Target, corrinoid adenosyltransferase from Bacteroidales: MKLNKIYTKTGDCGKTSLSGAVRVDKDDMHIEVCGSLDELNAVLGCLLAQDVPSDGRKVLVQAQNLLFELGALVVSDFAMQKNLTAFAAATLELESSMDIMQNQVEMPGGFILPGGTWPAALSHLARTVCRRAERQLCCLSKEQVVPGEVMAYINRLSDYLFMLSLKINFISGQQENLWQKRC

Starting design, a 72-residue minibinder: DEDEEVDARLLRKALRNIRRKSKEGASAAEIEKLLKKVENMGLHPKQKKVMERAIKHFEDNGGKFDFVPEDE

Here is the predicted structure of the unmutated complex.
């Protein structure tokens, strides 16, 4: 696709075009969801540029492909539903991976501060963006049907990213920082 | 083979950390627990073989851990 100009002035009033001649606010929930999914995908890209255990790298690449597909589904108001079995299968794979990881990591004895190694911090960042995308998808579901397979996948992915941060820190010998209530 | 290289770097960091803990006086039971956890992390098969050698070295070395992979 080739753009005639880098910018247009039609977006200067905080509105954009979604569908032909109809203009909607830039805070339209479809736009918000797609923006959050794109951001999540970018954070996963940052994470993949770091040393992540190879089984986790496979899960993250699969997540990137599914997030791209989810963006397409959101744009089409879920008119195409050919990929729902892929989301259901990926959710089962996340659950299976987390069952294995439960035996690999020690769950912290309290609330932890996100951080440690750089890739663990990125996994936490991805988790928070994933949780925002989930909330936005919930909001979208008040206007149209969002398939349960999509909701389950996004919810499970955020849990996976939390456990991945623990695994990354453990392999690197990094101790988790427990939250210390001061007053 | 990117997966092998990443897992090799991660294993070297983990083994270095365990060597440090052994030097700092960690008990044989603590070191064994850490070695088992690293072994259980599901690393690339070549790194599993390195872990097998590391564990055997620990067992033969009276519960002290000073193993260094050859390519480090």
């Amino acid at each position: 696709m080739k753009l005639n100009k880098i910018y247009t002035k039609t977006g200067d009033c905080g509105k954009t075009s979604l569908s032909g001649a109809v203009r909607v606010d830039k805070d339209d929930m479809h736009i918000e969801v797609c923006g959050s999914l794109d951001e999540l995908n970018a954070v996963l890209g940052c994470l993949l540029a770091q040393d992540v255990p190879s089984d986790g790298r496979k899960v993250l690449v699969q997540a990137q492909n599914l997030l791209f597909e989810l963006g397409a589904l959101v744009v089409s108001d879920f008119a195409m539903q050919k990929n729902l079995t892929a989301f259901a299968a990926a959710t089962l794979e996340l659950e299976s991976s987390m069952d294995i990881m439960q035996n690999q990591v020690e769950m912290p004895g309290g609330f932890i501060l996100p951080g440690g190694t750089w890739p663990a911090a990125l996994s936490h960042l991805a988790r928070t963006v994933c949780r925002r995308a989930e909330r936005q998808l919930c909001c979208l579901s008040k206007e149209q049907v969002v398939p349960g397979e999509v909701m389950a996948y996004i919810n499970r992915l955020s849990d996976y990213l939390f456990m991945l941060s623990l695994k990354i820190n453990f392999i690197s010998g990094q101790q988790e920082n427990l939250w210390q209530k001061r007053c | 083979d990117e997966d092998e290289e990443v897992d090799a770097r991660l294993l070297r960091k983990a083994l270095r950390n365990i060597r440090r803990k052994s030097k700092e006086g960690a008990s044989a039971a603590e070191i064994e627990k850490l070695l088992k956890k690293v072994e259980n992390m599901g690393l690339h098969p070549k790194q599993k073989k390195v872990m097998e050698r590391a564990i055997k070295h620990f067992e033969d070395n009276g519960g002290k851990f000073d193993f260094v992979p050859e390519d480090e």

The site has two neighbouring parts. One runs from target D51 to R57, mixing charged and polar side chains with the nonpolar V52 and P53, and faces the binder's first helix. The other includes target N103 to E106 and the helical residues K167, F170, I171 and S172. It meets the binder's second helix, the loop that follows, and part of the first helix.

All structures and binding effects here are computed estimates that only experiments could confirm. Each step makes one or more swaps in the running best, which at first is the starting design.

## Step 1: position 41

Is the variant with M to R at position 41 predicted to be the better binder?

Prediction: No, it is predicted to be worse. Binder M41, in the loop after the second helix, lies against target Q104, K167, F170 and I171, and its backbone hydrogen-bonds to Q104 and K167. With arginine, the binder has no reliably modelled position on the target. A positive charge probably suits neither the nonpolar F170 and I171 nor the like-charged K167. M41 stays.

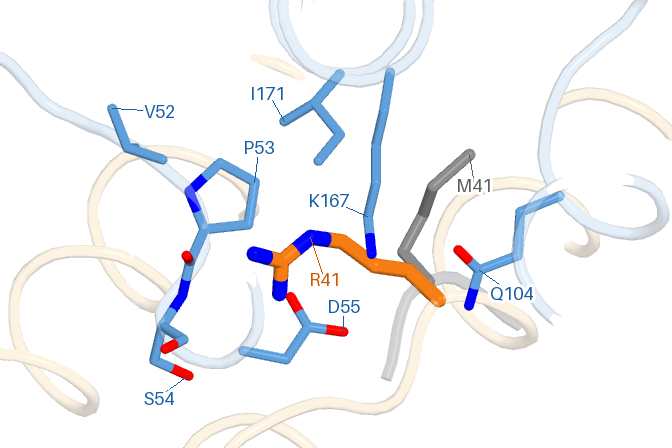
M to R at position 41, overlaid on the earlier pose near target Q104, K167 and I171, with the old side chain gray, the new one orange and target residues blue. Here and below, any dashes link polar atoms that lie close in one sampled model; the description keeps to bonds found in a majority of the models.

## Step 2: position 14

How does the variant with A to W at position 14 compare with the running best in predicted affinity?

Prediction: It falls short. Binder A14, on the first helix, rests on target I171. Tryptophan is also nonpolar but much larger, and the modelled arrangement becomes uncertain. The likely reading is that the helix passes too close to I171 to admit a bulky ring. The swap is dropped.

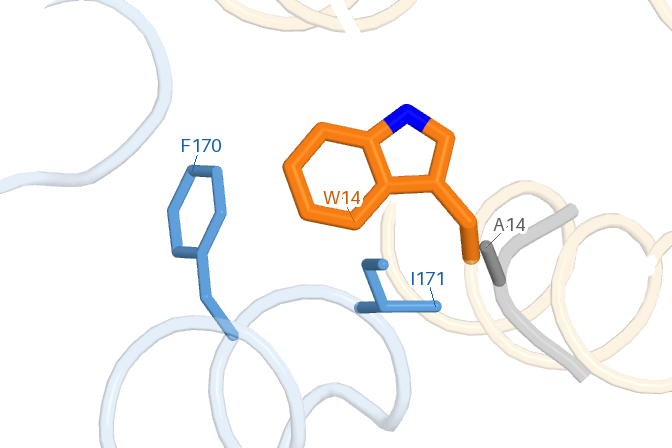
A to W at position 14, with target F170 and I171.

## Step 3: position 7

What is the expected binding outcome of D to H at position 7?

Prediction: Probably diminished binding. Binder D7, on the first helix, sits against target S54 and hydrogen-bonds to both its side chain and its backbone. A short carboxylate is well shaped to accept such bonds from a serine. Histidine can hydrogen-bond too, but its ring presumably cannot match that geometry, and no dependable pose emerges. D7 is kept.

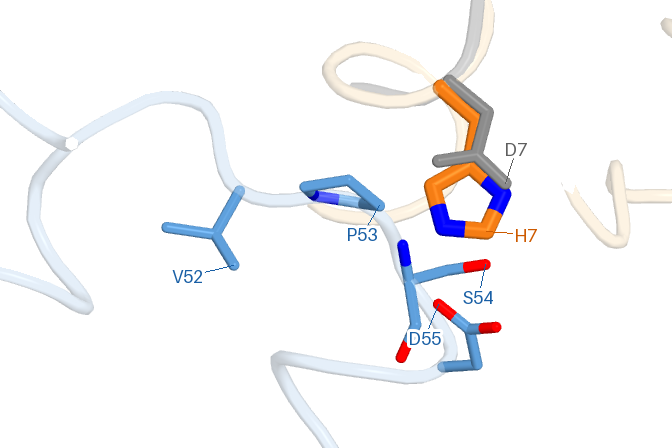
D to H at position 7, overlaid on the earlier pose beside target P53, S54 and D55.

## Step 4: positions 38 and 41

Taken together, are V to I at position 38 and M to S at position 41 predicted to enhance affinity, reduce it or leave it unchanged?

Prediction: Affinity-reducing. Binder V38, on the second helix, only grazes target F170, while M41 covers both F170 and I171. The double variant cannot be placed with confidence. Serine may be too short and polar to replace methionine, but the extra bulk at position 38 could also contribute, and this step cannot separate them. Neither swap is kept.

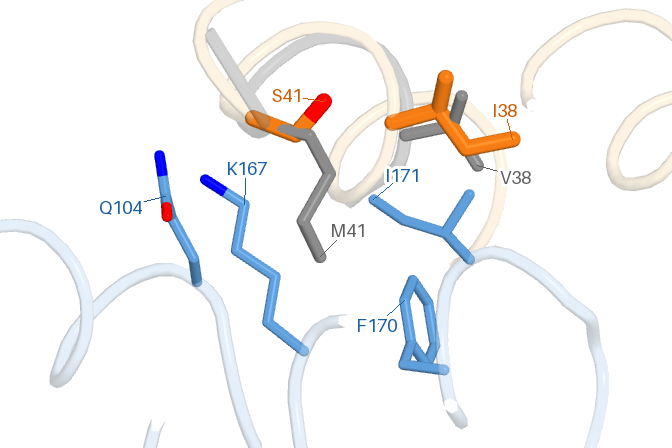
V to I at position 38 and M to S at position 41, overlaid on the earlier pose near target Q104, K167, F170 and I171.

## Step 5: position 37

Claim: the variant with K to I at position 37 is predicted to bind better than the running best. Agree or disagree?

Prediction: Disagree; it is expected to bind worse. Binder K37, on the second helix, lies along target E106 and F170 and forms a salt bridge with E106. With isoleucine, the docking is uncertain. A branched, wholly nonpolar side chain may fit poorly where a flexible one can brush the ring and still keep its polar tip in water. K37 remains.

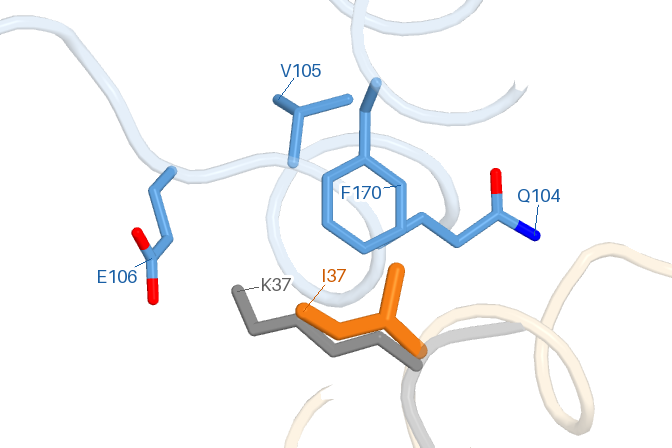
K to I at position 37, overlaid on the earlier pose near target E106 and F170.

## Step 6: position 7

Is D to Y at position 7 predicted to undermine what the running best does well?

Prediction: Yes, it is predicted to undermine it. The hydrogen bonds from binder D7 to target S54 give way to a complex with no trustworthy pose. Tyrosine carries its hydroxyl at the far end of a large ring, probably well beyond the spot the carboxylate occupies. The swap is discarded.

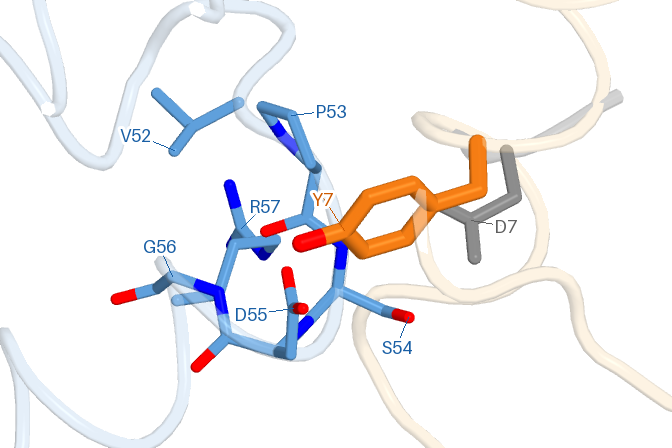
D to Y at position 7, overlaid on the earlier pose beside target P53, S54, D55 and R57.

## Step 7: position 42

Is the variant with G to L at position 42 predicted to be the better binder?

Prediction: No, it is predicted to be comparable. Binder G42, in the loop, just skims target D55 and Q104, and leucine finds no lasting contact. Elsewhere, binder V6 leaves target R57, N40 loses its hydrogen bond to the target N103 backbone, and M41 loses its backbone bond to target Q104. These losses carry no clear predicted cost, but the added side chain brings no gain, so G42 stays.

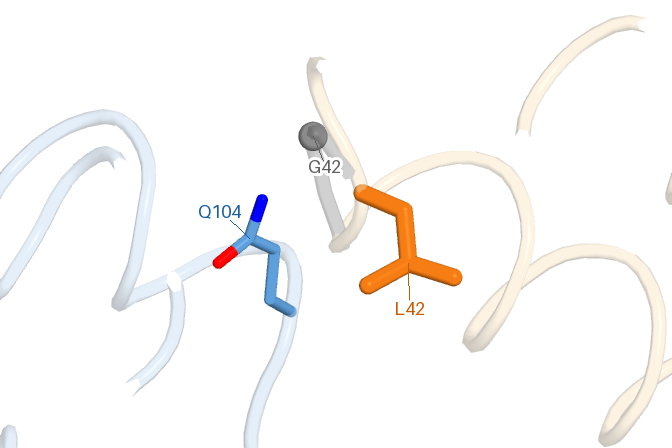
G to L at position 42, with target Q104.

## Step 8: position 34

How does the variant with L to A at position 34 compare with the running best in predicted affinity?

Prediction: It outperforms the running best. Binder L34, on the second helix, makes only glancing contact with target F170, and alanine makes no steady contact at all. The contacts do not explain the gain. Alanine favors helices, so an effect on the binder's own fold is possible, though unproven. The A34 variant becomes the running best.

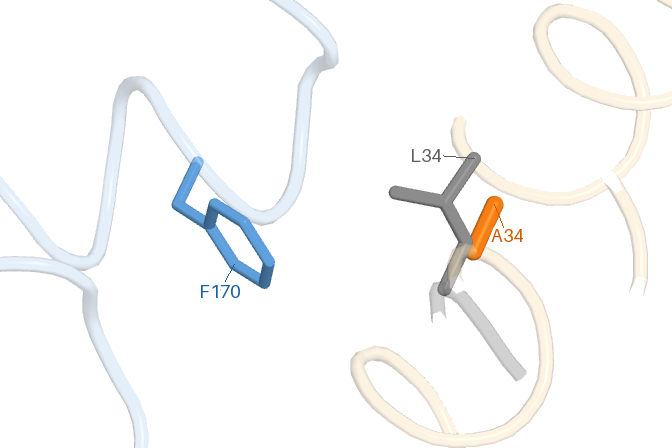
L to A at position 34, with target F170.

## Step 9: position 6

What is the expected binding outcome of V to I at position 6?

Prediction: Probably unchanged binding. Binder V6, on the first helix, nestles against target D51 and R57, and isoleucine touches the same residues. Binder D7 no longer packs against target S54, though it keeps its hydrogen bonds. The extra carbon seems to find nothing useful between these charged side chains. V6 is retained.

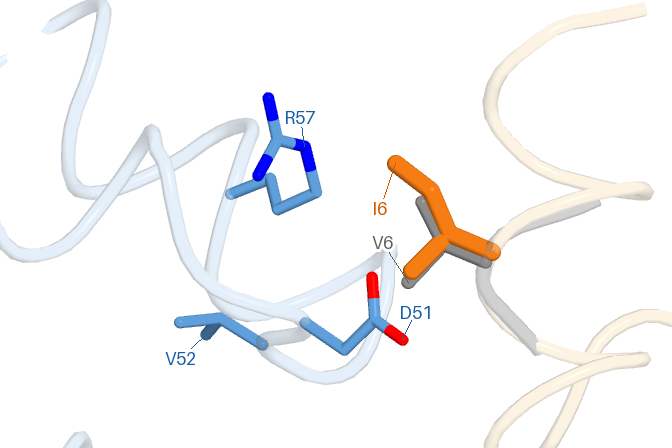
V to I at position 6, with target D51, V52 and R57.

## Step 10: position 7

Categorise the predicted effect of D to I at position 7: affinity-enhancing, affinity-reducing or affinity-neutral.

Prediction: Strongly affinity-reducing. Isoleucine is closer to aspartate in length than tyrosine is, but its side chain cannot hydrogen-bond to target S54, and the binder has no convincing placement. Together with the histidine and tyrosine results, this suggests that the position needs both compact size and well-placed acceptors. D7 stays.

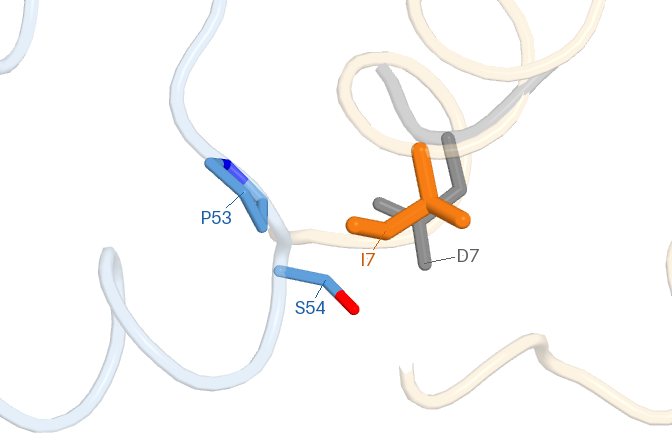
D to I at position 7, overlaid on the earlier pose beside target P53 and S54.

## Step 11: positions 3 and 7

Claim: D to G at position 3 with D to N at position 7 gives a better predicted binder than the running best. Agree or disagree?

Prediction: Disagree; it is expected to bind far worse. Binder D3 and D7, a helical turn apart, both lean on target S54, and without them the pose is unresolved. Asparagine keeps aspartate's size but loses the charge and trades an acceptor for a donor. Glycine removes a side chain and can loosen a helix. Either or both could be responsible, and neither is carried forward.

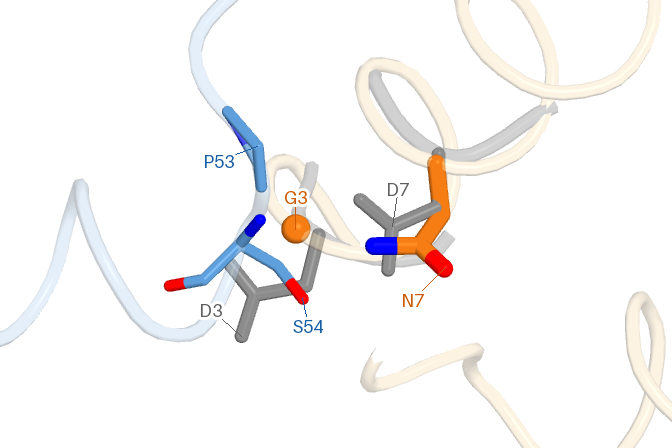
D to G at position 3 and D to N at position 7, overlaid on the earlier pose beside target P53 and S54.

## Step 12: position 33

Is K to G at position 33 predicted to undermine what the running best does well?

Prediction: Yes, and the predicted loss is large. Binder K33 reaches from the second helix to form a salt bridge with target E106. The glycine variant yields no reliable complex. Glycine both removes the charge pair and makes the helix more flexible, so the loss need not reflect the salt bridge alone. K33 is kept.

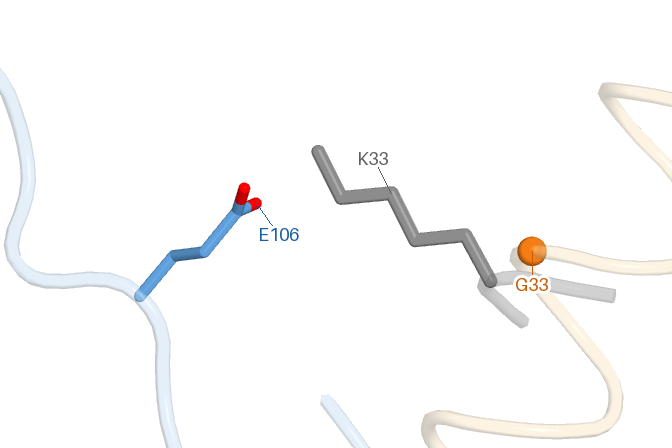
K to G at position 33, with target E106.

## Step 13: position 37

Is the variant with K to E at position 37 predicted to be the better binder?

Prediction: No, it is predicted to be about equal. The salt bridge from binder K37 to target E106 is replaced by two negative charges close together, yet glutamate still lies against target F170. That salt bridge therefore looks dispensable. Since isoleucine fares worse in step 5, a flexible side chain with a polar tip may matter more here than the sign of its charge. K37 stays.

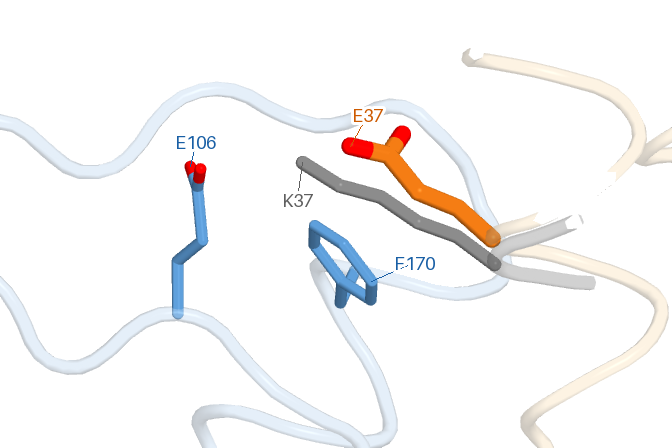
K to E at position 37, with target E106 and F170.

## Step 14: position 43

How does the variant with L to F at position 43 compare with the running best in predicted affinity?

Prediction: It outperforms the running best by a wide margin. Binder L43, in the loop, has no consistent contact with the target, whereas phenylalanine reaches target I171. Binder L10 also picks up contact with target V52, while R9 stops packing against target D51. The broad ring probably extends the nonpolar cover that binder L10, A14 and M41 already give I171. F43 joins A34 in the new running best.

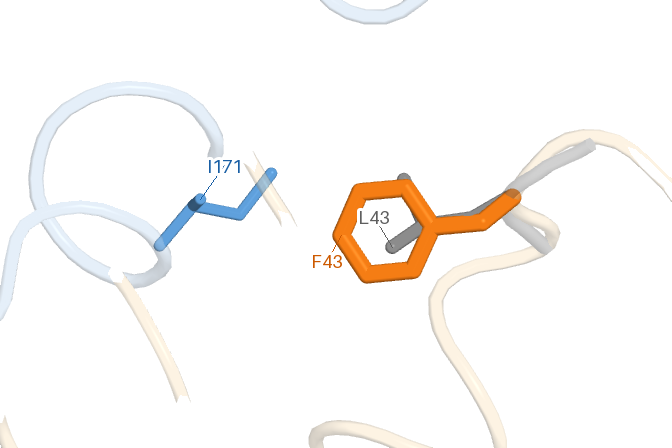
L to F at position 43, with target I171.

## Step 15: position 6

With F43 in place, what is the expected binding outcome of V to I at position 6?

Prediction: Probably unchanged binding. Isoleucine again meets target D51 and R57 just as valine does, and this time binder L10 loses its contact with target V52. In both backgrounds, the slightly larger side chain appears tolerated but offers no advantage. V6 remains.

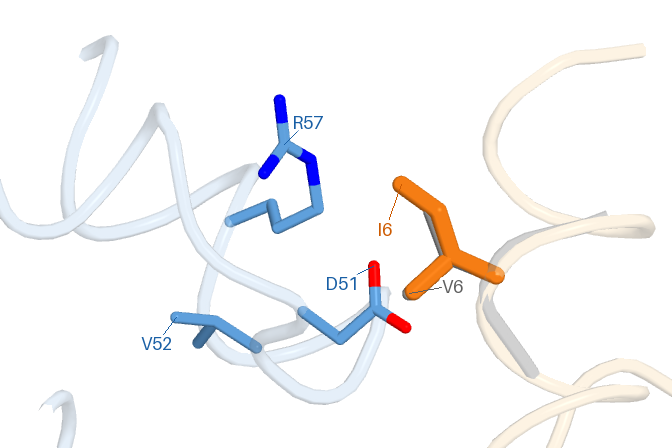
V to I at position 6 in the F43 design, with target D51, V52 and R57.

## Step 16: positions 13 and 34

Categorise the joint predicted effect of K to L at position 13 and A to L at position 34: affinity-enhancing, affinity-reducing or affinity-neutral.

Prediction: Affinity-enhancing. On the binder's first helix, L13 touches target S172 as K13 does, but without a charge. On the second, the restored L34 now settles against target F170, which A34 does not steadily reach. Added nonpolar packing is a plausible cause, but neither swap can take the credit alone. Because removing L34 helps in step 8, its value may depend on its surroundings. Both swaps enter the running best.

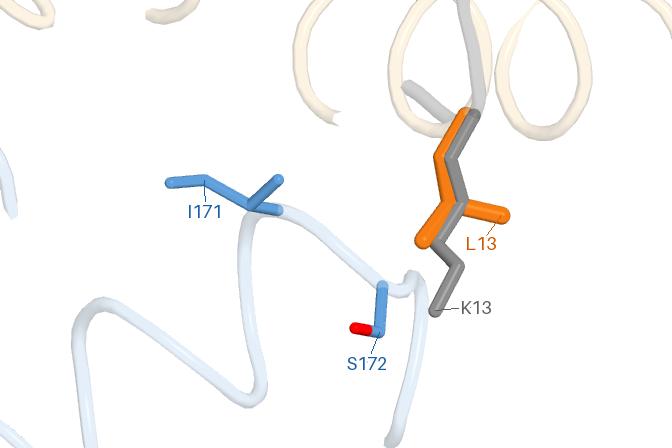
K to L at position 13, with target I171 and S172.

## Step 17: position 14

Claim: the variant with A to R at position 14 is predicted to bind better than the running best. Agree or disagree?

Prediction: Disagree; it is expected to bind far worse. Binder A14 fits against target I171, and with arginine no credible pose is found. Arginine and tryptophan differ in chemistry but are both large, which points to a lack of room. A charge beside this nonpolar patch may add to the cost. A14 stays.

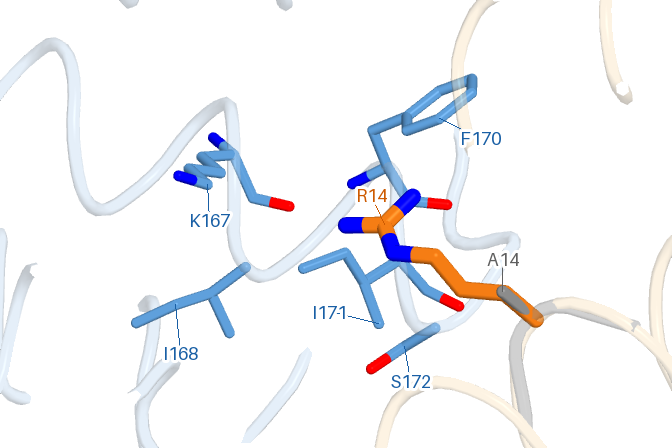
A to R at position 14, overlaid on the earlier pose near target K167, F170, I171 and S172.

## What the target wants

The best design overall comes from step 16 and is predicted to bind far better than the start, with a confidently modelled interface. Position 34 has returned to leucine, so the net swaps are K to L at position 13 and L to F at position 43.

Final design: DEDEEVDARLLRLALRNIRRKSKEGASAAEIEKLLKKVENMGFHPKQKKVMERAIKHFEDNGGKFDFVPEDE

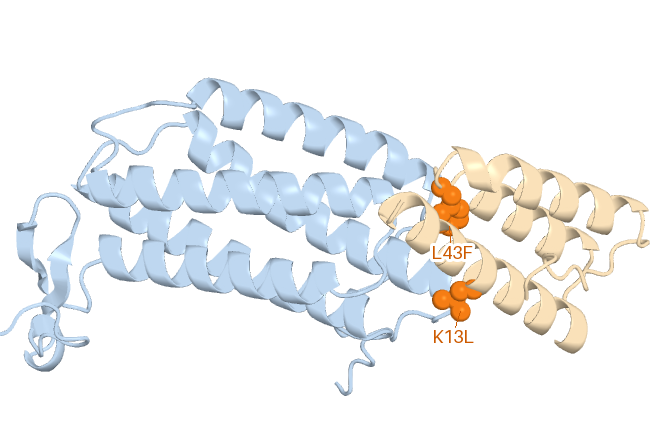
The whole final complex, with the target pale blue, the binder pale orange and the side chains that differ from the start as orange spheres.

The predictions favor close nonpolar cover over target F170 and I171. Binder L10, A14, M41 and F43 surround I171, while L34, K37, V38 and M41 lie against F170. Position 14 appears to need a small side chain, position 41 suits a flexible nonpolar one, and an aromatic ring at position 43 gives the largest predicted gain. Leucines at positions 13 and 34 are favored as a pair in the F43 design.

Around this patch, the predictions favor keeping aspartate at binder position 7 for its hydrogen bonds to target S54, and lysine at position 33 opposite target E106. The final model also has salt bridges from binder E2 to target R57 and from R9 to D51, and hydrogen bonds from binder N17 to the backbone of target I171 and S172, though no swap tests them. Position 6 accepts valine or isoleucine, position 37 lysine or glutamate, and position 42 glycine or leucine.

The predictions argue against bulk at position 14, arginine at position 41, isoleucine at position 37, glycine at position 33, and ring-bearing or nonpolar replacements for D7.